Nanobody substitutions against an Iodobacter mobilization protein

The target is a mobilization protein from Iodobacter: MSGIDKRIEELELRLKQAKALKNKQEAQKRAALAKIERAKETRKKILAGSLMLHLMAQEGEEGAKWKHALGRRLDEWLTRADDRELFNMQPLSEKTNEEKQNSNQPSLI

The starting nanobody, numbered sequentially rather than by an antibody scheme: QVQLVESGGGSVQAGGSLRLSCAASGQLPFGADIGWFRQAPGKEREGVAALDTDSGRTYYADSVKGRFTVSLDNAKNTVYLQMNSLKPEDTALYYCAAFYSRDYGNLALVEVLYWGQGTQVTVSA

Computed backbone of the complex, before any changes:
């Protein structure tokens, strides 16, 4: 192997190593930014939920009105059985069956 | 999940009284009201009386105001309907229900999540 050929090989290895380092640093930067964005979205959800809890904690009919309205909207919105269970709501499959037997609306099915 | 079981239905003479019970097993859906609905033969099911368990507010159909009283026993998790001065037109199948009102405190526009099986009330002239 010539001195020039050995030199070329060394430069190619250094370039490969530099590219790998650059890719690792860029991936780390993207991961850090994604973590910040997830944290911001989580914080927004907590703040919005905390406001609803505050409104519902009002004494008398005002708090009850907020809780009643949220409950109705959650029943319309939530689809997953485990999410519905958190709010003491039947799964949609059972709601459909009970609607046939117990609903005061004309059939939705 | 809540289950609603009514009892206390029967036959009574006009002017008499009955007390219906609705035993709730489990927890009501979040923010839902609990109340009484009735269906007379050949008629649509109608709201009678309801209670918001969060505020304690009670509300009634105009046809039963002053005669019927809804109440809650938290210890027994049971809702009562005290029916006084009964009339033949009160004859119906009475249902306990957990529901949301589209117009808070209004029994005309409701979305019912859970119904009981019903209990018959018959009022003779």
């Amino acid at each position: 192997m010539s001195g020039i050929d050995k030199r070329i090989e060394e430069l190619e290895l250094r370039l490969k190593q530099a590219k790998a380092l650059k890719n690792k640093q860029e991936a780390q930067k993207r991961a850090a930014l994604a973590k910040i964005e997830r944290a911001k979205e989580t914080r927004k959800k907590i703040l919005a939920g905390s406001l609803m809890l505050h409104l519902m904690a009002q004494e008398g009919e005002e708090g009850a009105k907020w809780k009643h309205a949220l409950g109705r909207r959650l029943d319309e919105w939530l689809t997953r059985a485990d999410d519905r269970e958190l709010f003491n709501m039947q799964p949609l499959s059972e709601k459909t069956n009970e609607e046939k037997q117990n609903s005061n609306q004309p059939s939705l099915i | 999940q809540v289950q609603l079981v009514e009892s206390g239905g029967g036959s009574v003479q006009a002017g008499g009284s009955l007390r219906l019970s609705c035993a709730a097993s489990g927890q009501l859906p979040f923010g839902a009201d609990i109340g009484w609905f009735r269906q007379a033969p050949g008629k649509e099911r109608e709201g009678v009386a309801a209670l918001d368990t969060d505020s304690g507010r009670t509300y009634y159909a105009d046809s039963v105001k002053g005669r019927f009283t809804v109440s809650l026993d938290n210890a027994k998790n049971t809702v009562y309907l005290q029916m006084n001065s009964l009339k033949p037109e009160d004859t119906a199948l009475y249902y306990c229900a957990a529901f949301y009102s589209r117009d808070y405190g209004n029994l005309a526009l409701v979305e019912v999540l859970y119904w009981g099986q019903g209990t018959q009330v018959t009022v003779s002239a």

Every structure and binding outcome here is a prediction, with no measured affinity behind it.

Q: What does Q27→S/Y100→E do to the starting nanobody? Its Q27, in CDR1, hydrogen-bonds to target N88, while Y100, in CDR3, lies along a target helix at H68, G71, R72 and D75.

A: Computed binding goes down sharply, and the starting design stays. No reliable bound arrangement emerges, so new contacts cannot be read. Glutamate may be a poor fit because it trades a broad ring for a negative charge near target D75, though the shorter residue at 27 could also contribute.

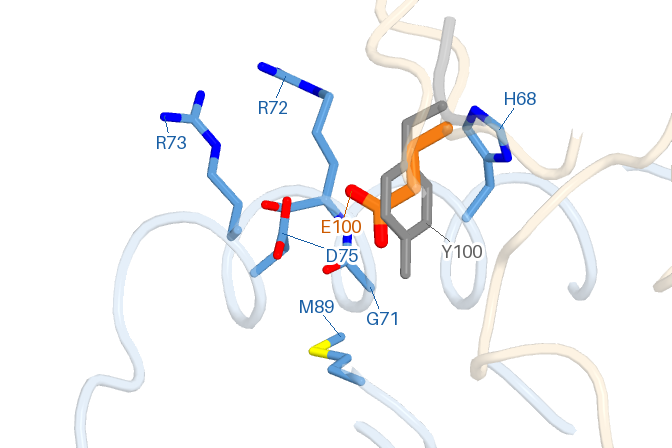
Y100→E overlaid on the earlier pose, with the old side chain gray, the new one orange and target residues, including H68, R72 and D75, blue. In every panel, a dashed line is a polar contact in that particular model; a bond that most other predictions lack is treated as absent in the text.

Q: How about P29→A/F99→L? Binder P29 only grazes target F87, N88 and M89, and binder F99 just brushes target H68.

A: This pair is predicted to impair binding severely and is dropped. The nanobody has no dependable placement, which such faint contacts do not explain. Perhaps the rigid proline or the bulky phenylalanine holds its loop in shape.

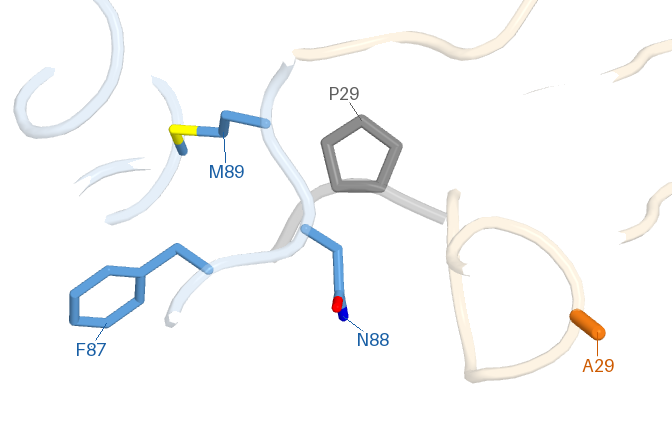
P29→A overlaid on the earlier pose, beside target F87, N88 and M89.

Q: What follows from L109→N/E111→T in CDR3? L109 has no lasting contact with the target, and E111 sits near target E76, another negative charge.

A: The variant is predicted to bind more tightly and becomes the current lead. N109 makes no lasting contact either, while T111 lightly touches target D75 and E99. Relief of charge repulsion is the likeliest reason, although neither substitution is tested alone.

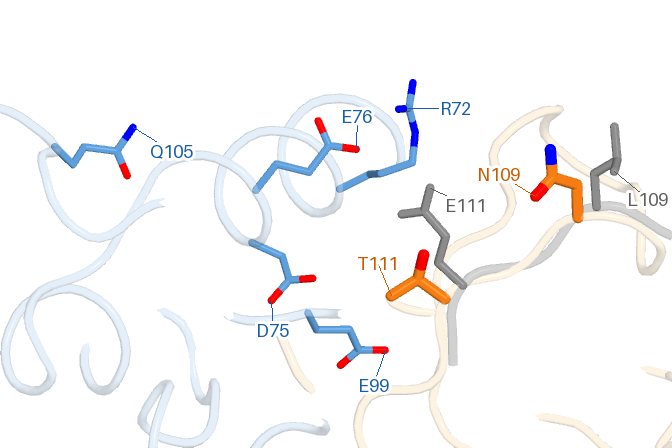
E111→T/L109→N with target R72, D75, E76 and E99.

Q: What happens with D33→I/R57→I/V112→A/L113→S? Binder D33 hydrogen-bonds to target H68, R57 forms a salt bridge with target E61, and V112 grazes target E99. L113 rests against target D75, M89 and Q90, its backbone hydrogen-bonding to the last.

A: Computed binding goes up, and all four substitutions carry into the current lead. I33 and I57 lie against target H68 and E61 without the former polar bonds, A112 makes no steady contact, and S113 only skims target Q90. Elsewhere, binder F30 gains target G71 and binder Y104 gains target E61 and A64, while D54 and S55 in CDR2 lose some packing. The nanobody may be settling so that its aromatic rings fit more closely, but no single substitution can take the credit.

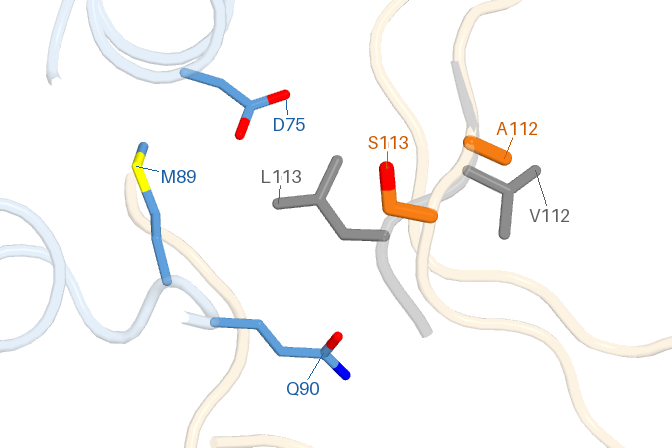
L113→S/V112→A with target D75, M89 and Q90.

Q: How does CDR1 respond to Q27→N/P29→L? Q27 now rests against target N88, and P29 lightly touches target F87, N88 and M89.

A: The result is a far poorer predicted binder with no convincing docked position, and it is discarded. Like the earlier alanine variant, it lacks P29. That suggests proline's restricted backbone helps shape CDR1, though it again changes alongside another residue.

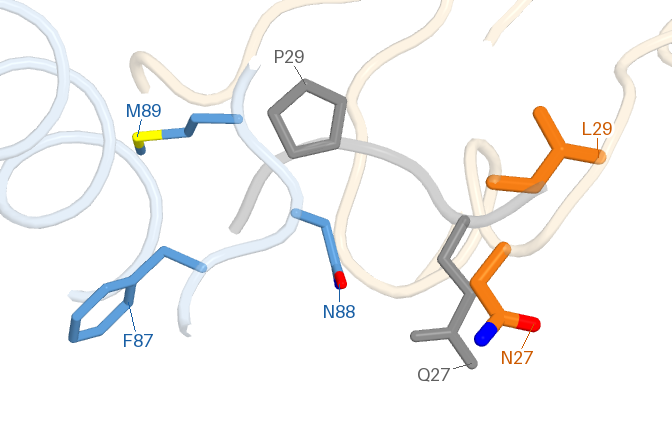
Q27→N/P29→L overlaid on the earlier pose, near target F87, N88 and M89.

Q: What comes of F30→R/I33→D/Y59→E/Y114→W? Binder F30 nestles among target M56, K67, L70, G71 and F87, sharing a backbone hydrogen bond with F87. I33 leans on target H68, Y59 grazes target E61, and Y114 lies against target Q90 and hydrogen-bonds to its backbone.

A: The variant badly underperforms the current lead in silico and is set aside. Its placement is too uncertain to interpret. Putting charged arginine into a largely hydrophobic pocket is a plausible cause, and E59 might also repel target E61.

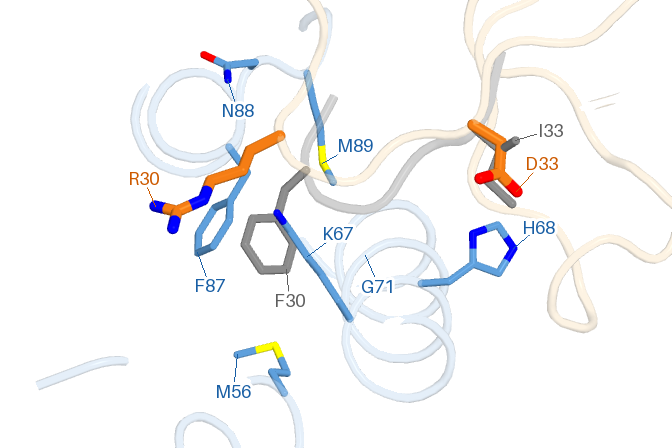
F30→R/I33→D overlaid on the earlier pose, with target M56, K67, H68 and F87.

Q: And G31→L/D54→E/S113→I/Y114→F? The backbone of binder G31 hydrogen-bonds to target H68, and D54 makes a salt bridge with target K67. S113 skims target Q90, to which Y114 hydrogen-bonds.

A: Computed binding goes down steeply, leaving the current lead in place. No trustworthy complex is predicted. Position 31 is a reasonable suspect: glycine lets a backbone approach a helix closely, and there may be no room for leucine.

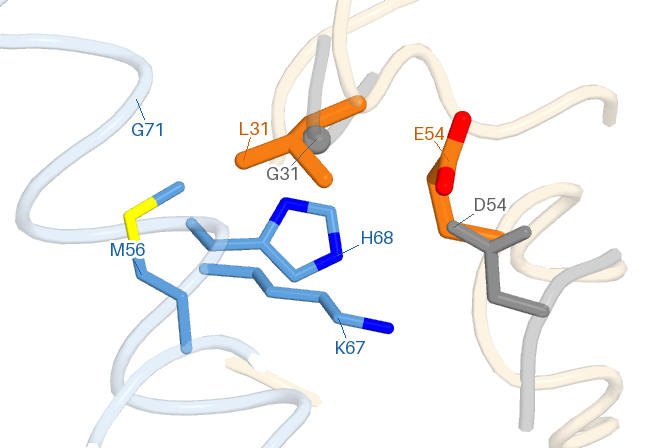
G31→L/D54→E with target M56, K67, H68 and G71.

Q: What does G31→N/Y114→I do? Both binder residues make hydrogen bonds, G31 through its backbone to target H68 and Y114 to the backbone of target Q90.

A: This version is predicted to bind far more weakly, finds no clear position on the target and is not kept. Variants with a polar and a hydrophobic residue at 31 now fare alike, which points toward limited space or a backbone shape that needs glycine. Both also alter Y114, so the blame remains uncertain.

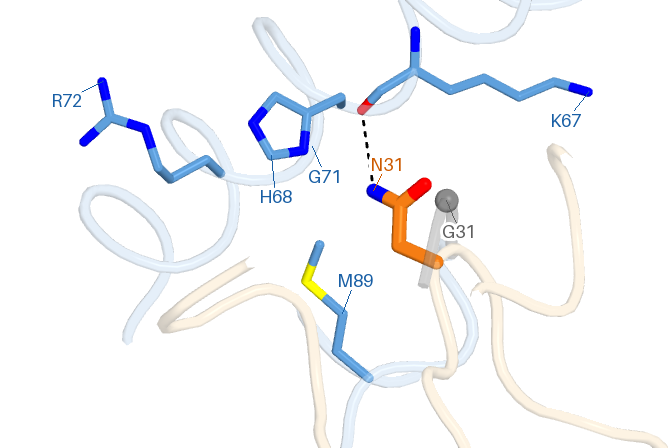
G31→N with target K67, H68, G71 and R72.

Q: How does I33→D/N106→D fare? It restores the original aspartate where binder I33 touches target H68, and changes N106, which has no regular partner on the target.

A: Computed binding is essentially unchanged, and the current lead stays. D33 still rests against target H68, D106 makes no steady contact, and the backbone of binder S101 gains a hydrogen bond to target R72. Position 33 seems to accept either side chain, so isoleucine there probably does not explain the earlier gain by itself.

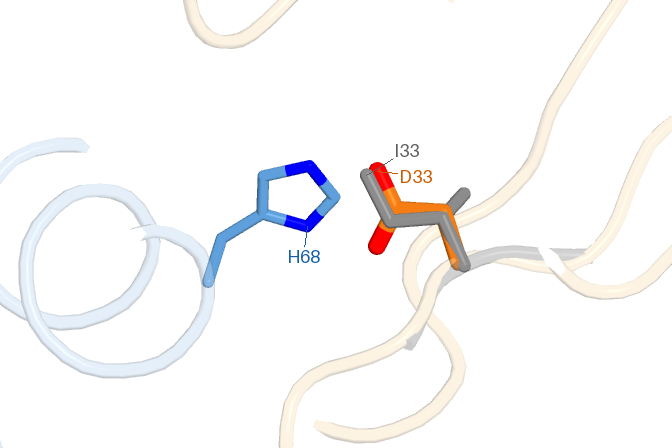
I33→D beside target H68, with the old binder overlaid on the new pose.

Q: What about L28→G/F30→L/I33→V/R102→M? The backbone of binder L28 hydrogen-bonds to target N88, and F30 occupies the pocket around target M56, L70 and F87. I33 touches target H68, and R102 just reaches target R72.

A: This step is predicted to impair binding greatly and is rejected. The bound geometry is unresolved. Leucine is hydrophobic but may not fill the pocket as a flat phenyl ring does, and glycine at 28 could make the loop too flexible.

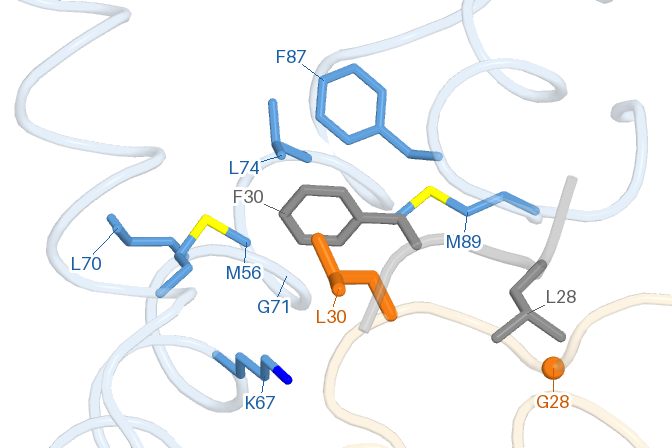
F30→L/L28→G with target M56, K67, L70, G71 and F87.

Q: Where does I57→P/Y100→F/Y104→D/Y114→L take the design? Binder I57 touches target E61, Y100 covers target H68, G71, R72 and D75, and Y104 covers target E61, A64, K65 and H68. Y114 hydrogen-bonds to target Q90.

A: It gives a poorer predicted binder, so the current lead holds. F100 keeps the tyrosine's contacts, suggesting that the ring matters more than the hydroxyl. P57 and D104 disengage, L114 touches target Q90 without the hydrogen bond, and binder L28 loses its bond to target N88. Lost packing around target E61 probably contributes, and that glutamate may also repel D104.

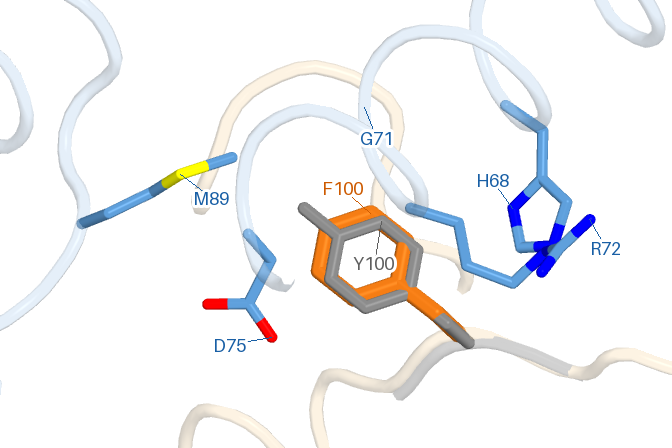
Y100→F with target H68, G71, R72 and D75, the old binder overlaid on the new pose.

Q: What is the effect of S55→N/Y114→M? Binder S55 brushes target A64, while Y114 lies against target Q90 and bonds to its backbone.

A: The variant performs about as well as the current lead in silico and is not adopted. N55 grazes target G60 and A64, and M114 hardly reaches target Q90. Hydrogen bonds appear from binder Y59 to target E61 and from the binder's S101 backbone to target R72. Either these compensate, or the tyrosine's bond is worth little.

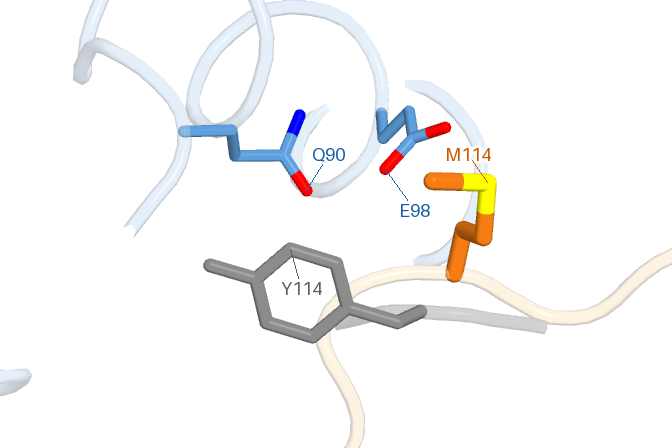
Y114→M with target Q90 and E98, the old binder overlaid on the new pose.

Q: How does Q27→N/I33→H/Y104→R/S113→N compare? Binder Q27 touches target N88, I33 touches target H68, Y104 spans target E61, A64, K65 and H68, and S113 skims target Q90.

A: It is predicted to bind more weakly and is left behind. Yet polar contacts increase: H33 hydrogen-bonds to target H68, R104 forms a salt bridge with target E61, and the N113 backbone bonds to target Q90. N27 still touches target N88, but R104 loses target A64 and H68, so the new bonds may not repay the missing aromatic packing. Because a complex is still modelled with N27, the proline substitution looks the likelier problem in Q27→N/P29→L.

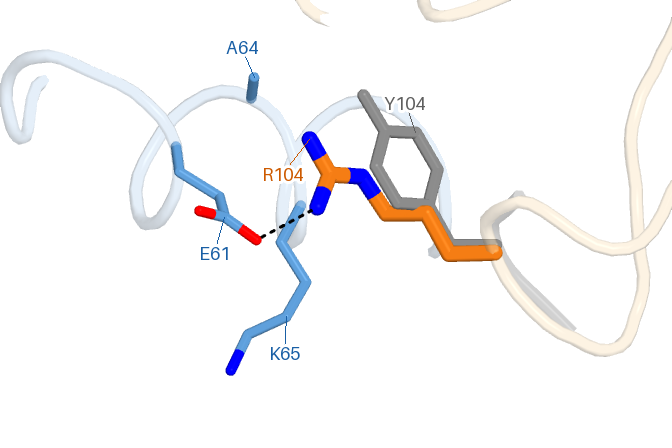
Y104→R with target E61, A64 and K65, the old binder overlaid on the new pose.

Q: What does F30→D/Y100→Q bring? Binder F30 sits among target M56, K67, L70, G71 and F87, and Y100 lies along the target helix from H68 to D75.

A: Computed binding goes down a long way, with no credible bound structure, and the pair is dropped. Two aromatic surfaces disappear at once, and burying aspartate in a hydrophobic pocket would likely be costly.

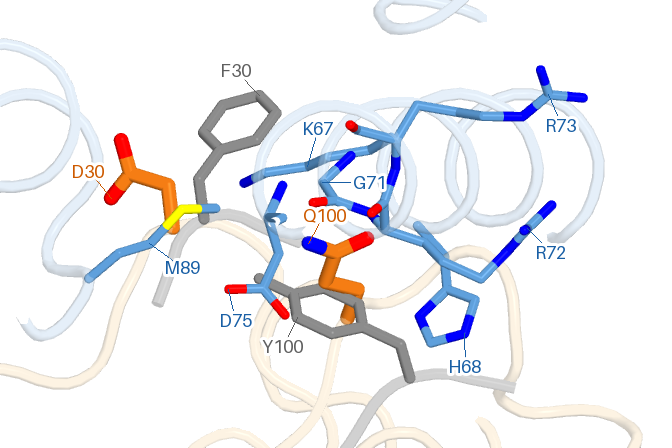
F30→D/Y100→Q overlaid on the earlier pose, with target K67, H68, G71, R72 and D75.

Q: What happens with D54→E/Y114→F? Binder D54 pairs with the positive charge of target K67, and Y114 hydrogen-bonds to the backbone of target Q90.

A: Predicted binding holds roughly level, and the current lead is retained. E54 preserves the salt bridge, while F114, lacking the hydroxyl, only grazes target Q90. That hydrogen bond again looks dispensable. Both substitutions also appear in G31→L/D54→E/S113→I/Y114→F, so the steep drop there probably comes from G31→L or S113→I.

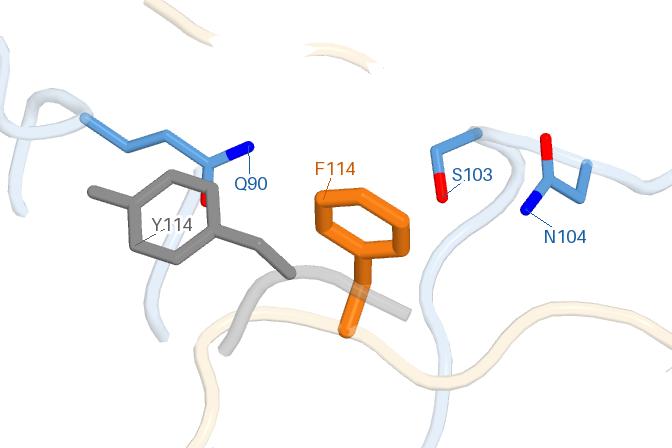
Y114→F with target Q90, S103 and N104, the old binder overlaid on the new pose.

Q: How about G31→L/D52→S/S101→L/Y114→G? Binder G31 and S101 both hydrogen-bond to target H68 through their backbones. D52 brushes target A64, and Y114 bonds to target Q90.

A: This variant underperforms by a wide margin in silico and is not carried forward. It cannot be placed reliably on the target. Crowding at 31 would fit the other glycine replacements, although disturbing S101 could add to the damage around target H68.

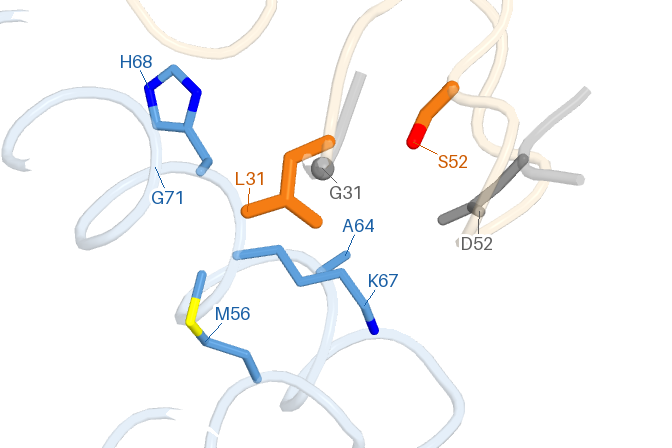
G31→L/D52→S with target M56, A64, K67, H68 and G71.

Q: What comes of P29→V/I33→D/S101→N/Y104→I? Binder P29 grazes target F87, N88 and M89. I33 and the S101 backbone meet target H68, and Y104 lies over target E61, A64, K65 and H68.

A: The nanobody is predicted to bind much more weakly, with no settled position, and the current lead stands. Since D33 is tolerated in another step, the likelier causes are loss of the proline, loss of the ring at 104 or the change at 101.

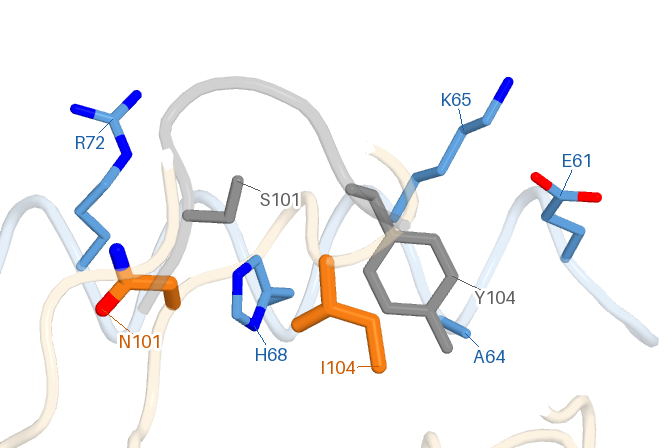
Y104→I/S101→N overlaid on the earlier pose, with target E61, A64, K65, H68 and R72.

The best design overall carries D33→I/R57→I/L109→N/E111→T/V112→A/L113→S. It is a far better predicted binder than the start, though its interface is modelled with only moderate confidence. Its sequence is: QVQLVESGGGSVQAGGSLRLSCAASGQLPFGAIIGWFRQAPGKEREGVAALDTDSGITYYADSVKGRFTVSLDNAKNTVYLQMNSLKPEDTALYYCAAFYSRDYGNLANVTASYWGQGTQVTVSA

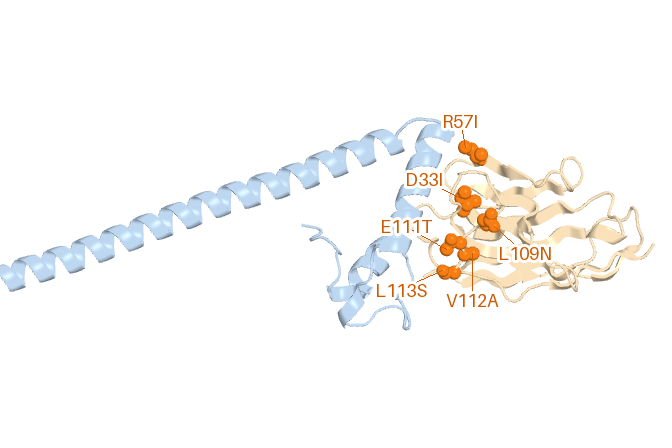
The whole final complex, with the target pale blue, the binder pale orange and side chains that differ from the start as orange spheres.

For this target, the predictions favor aromatic side chains gathered around the helix that carries H68. Binder F30 fills the pocket formed by target M56, K67, L70, G71 and F87. Y100 covers the helix from H68 to D75, where phenylalanine makes the same contacts, and Y104 covers it from E61 to H68. P29 and G31 appear to shape CDR1 for a close approach, and backbone hydrogen bonds from binder L28, F30, G31 and S101 complete the fit. These roles are inferred from substitutions made in groups.

Around that core, the predictions allow more freedom: isoleucine or aspartate at binder position 33, either acidic residue at 54 opposite target K67, and tyrosine, phenylalanine or methionine at 114. They appear to prefer a neutral residue at 111, near target E76. They argue against replacing P29, adding a side chain at 31, putting a smaller or charged residue at 30, and trading the rings at 100 and 104 for polar or charged groups, even when a new salt bridge is on offer.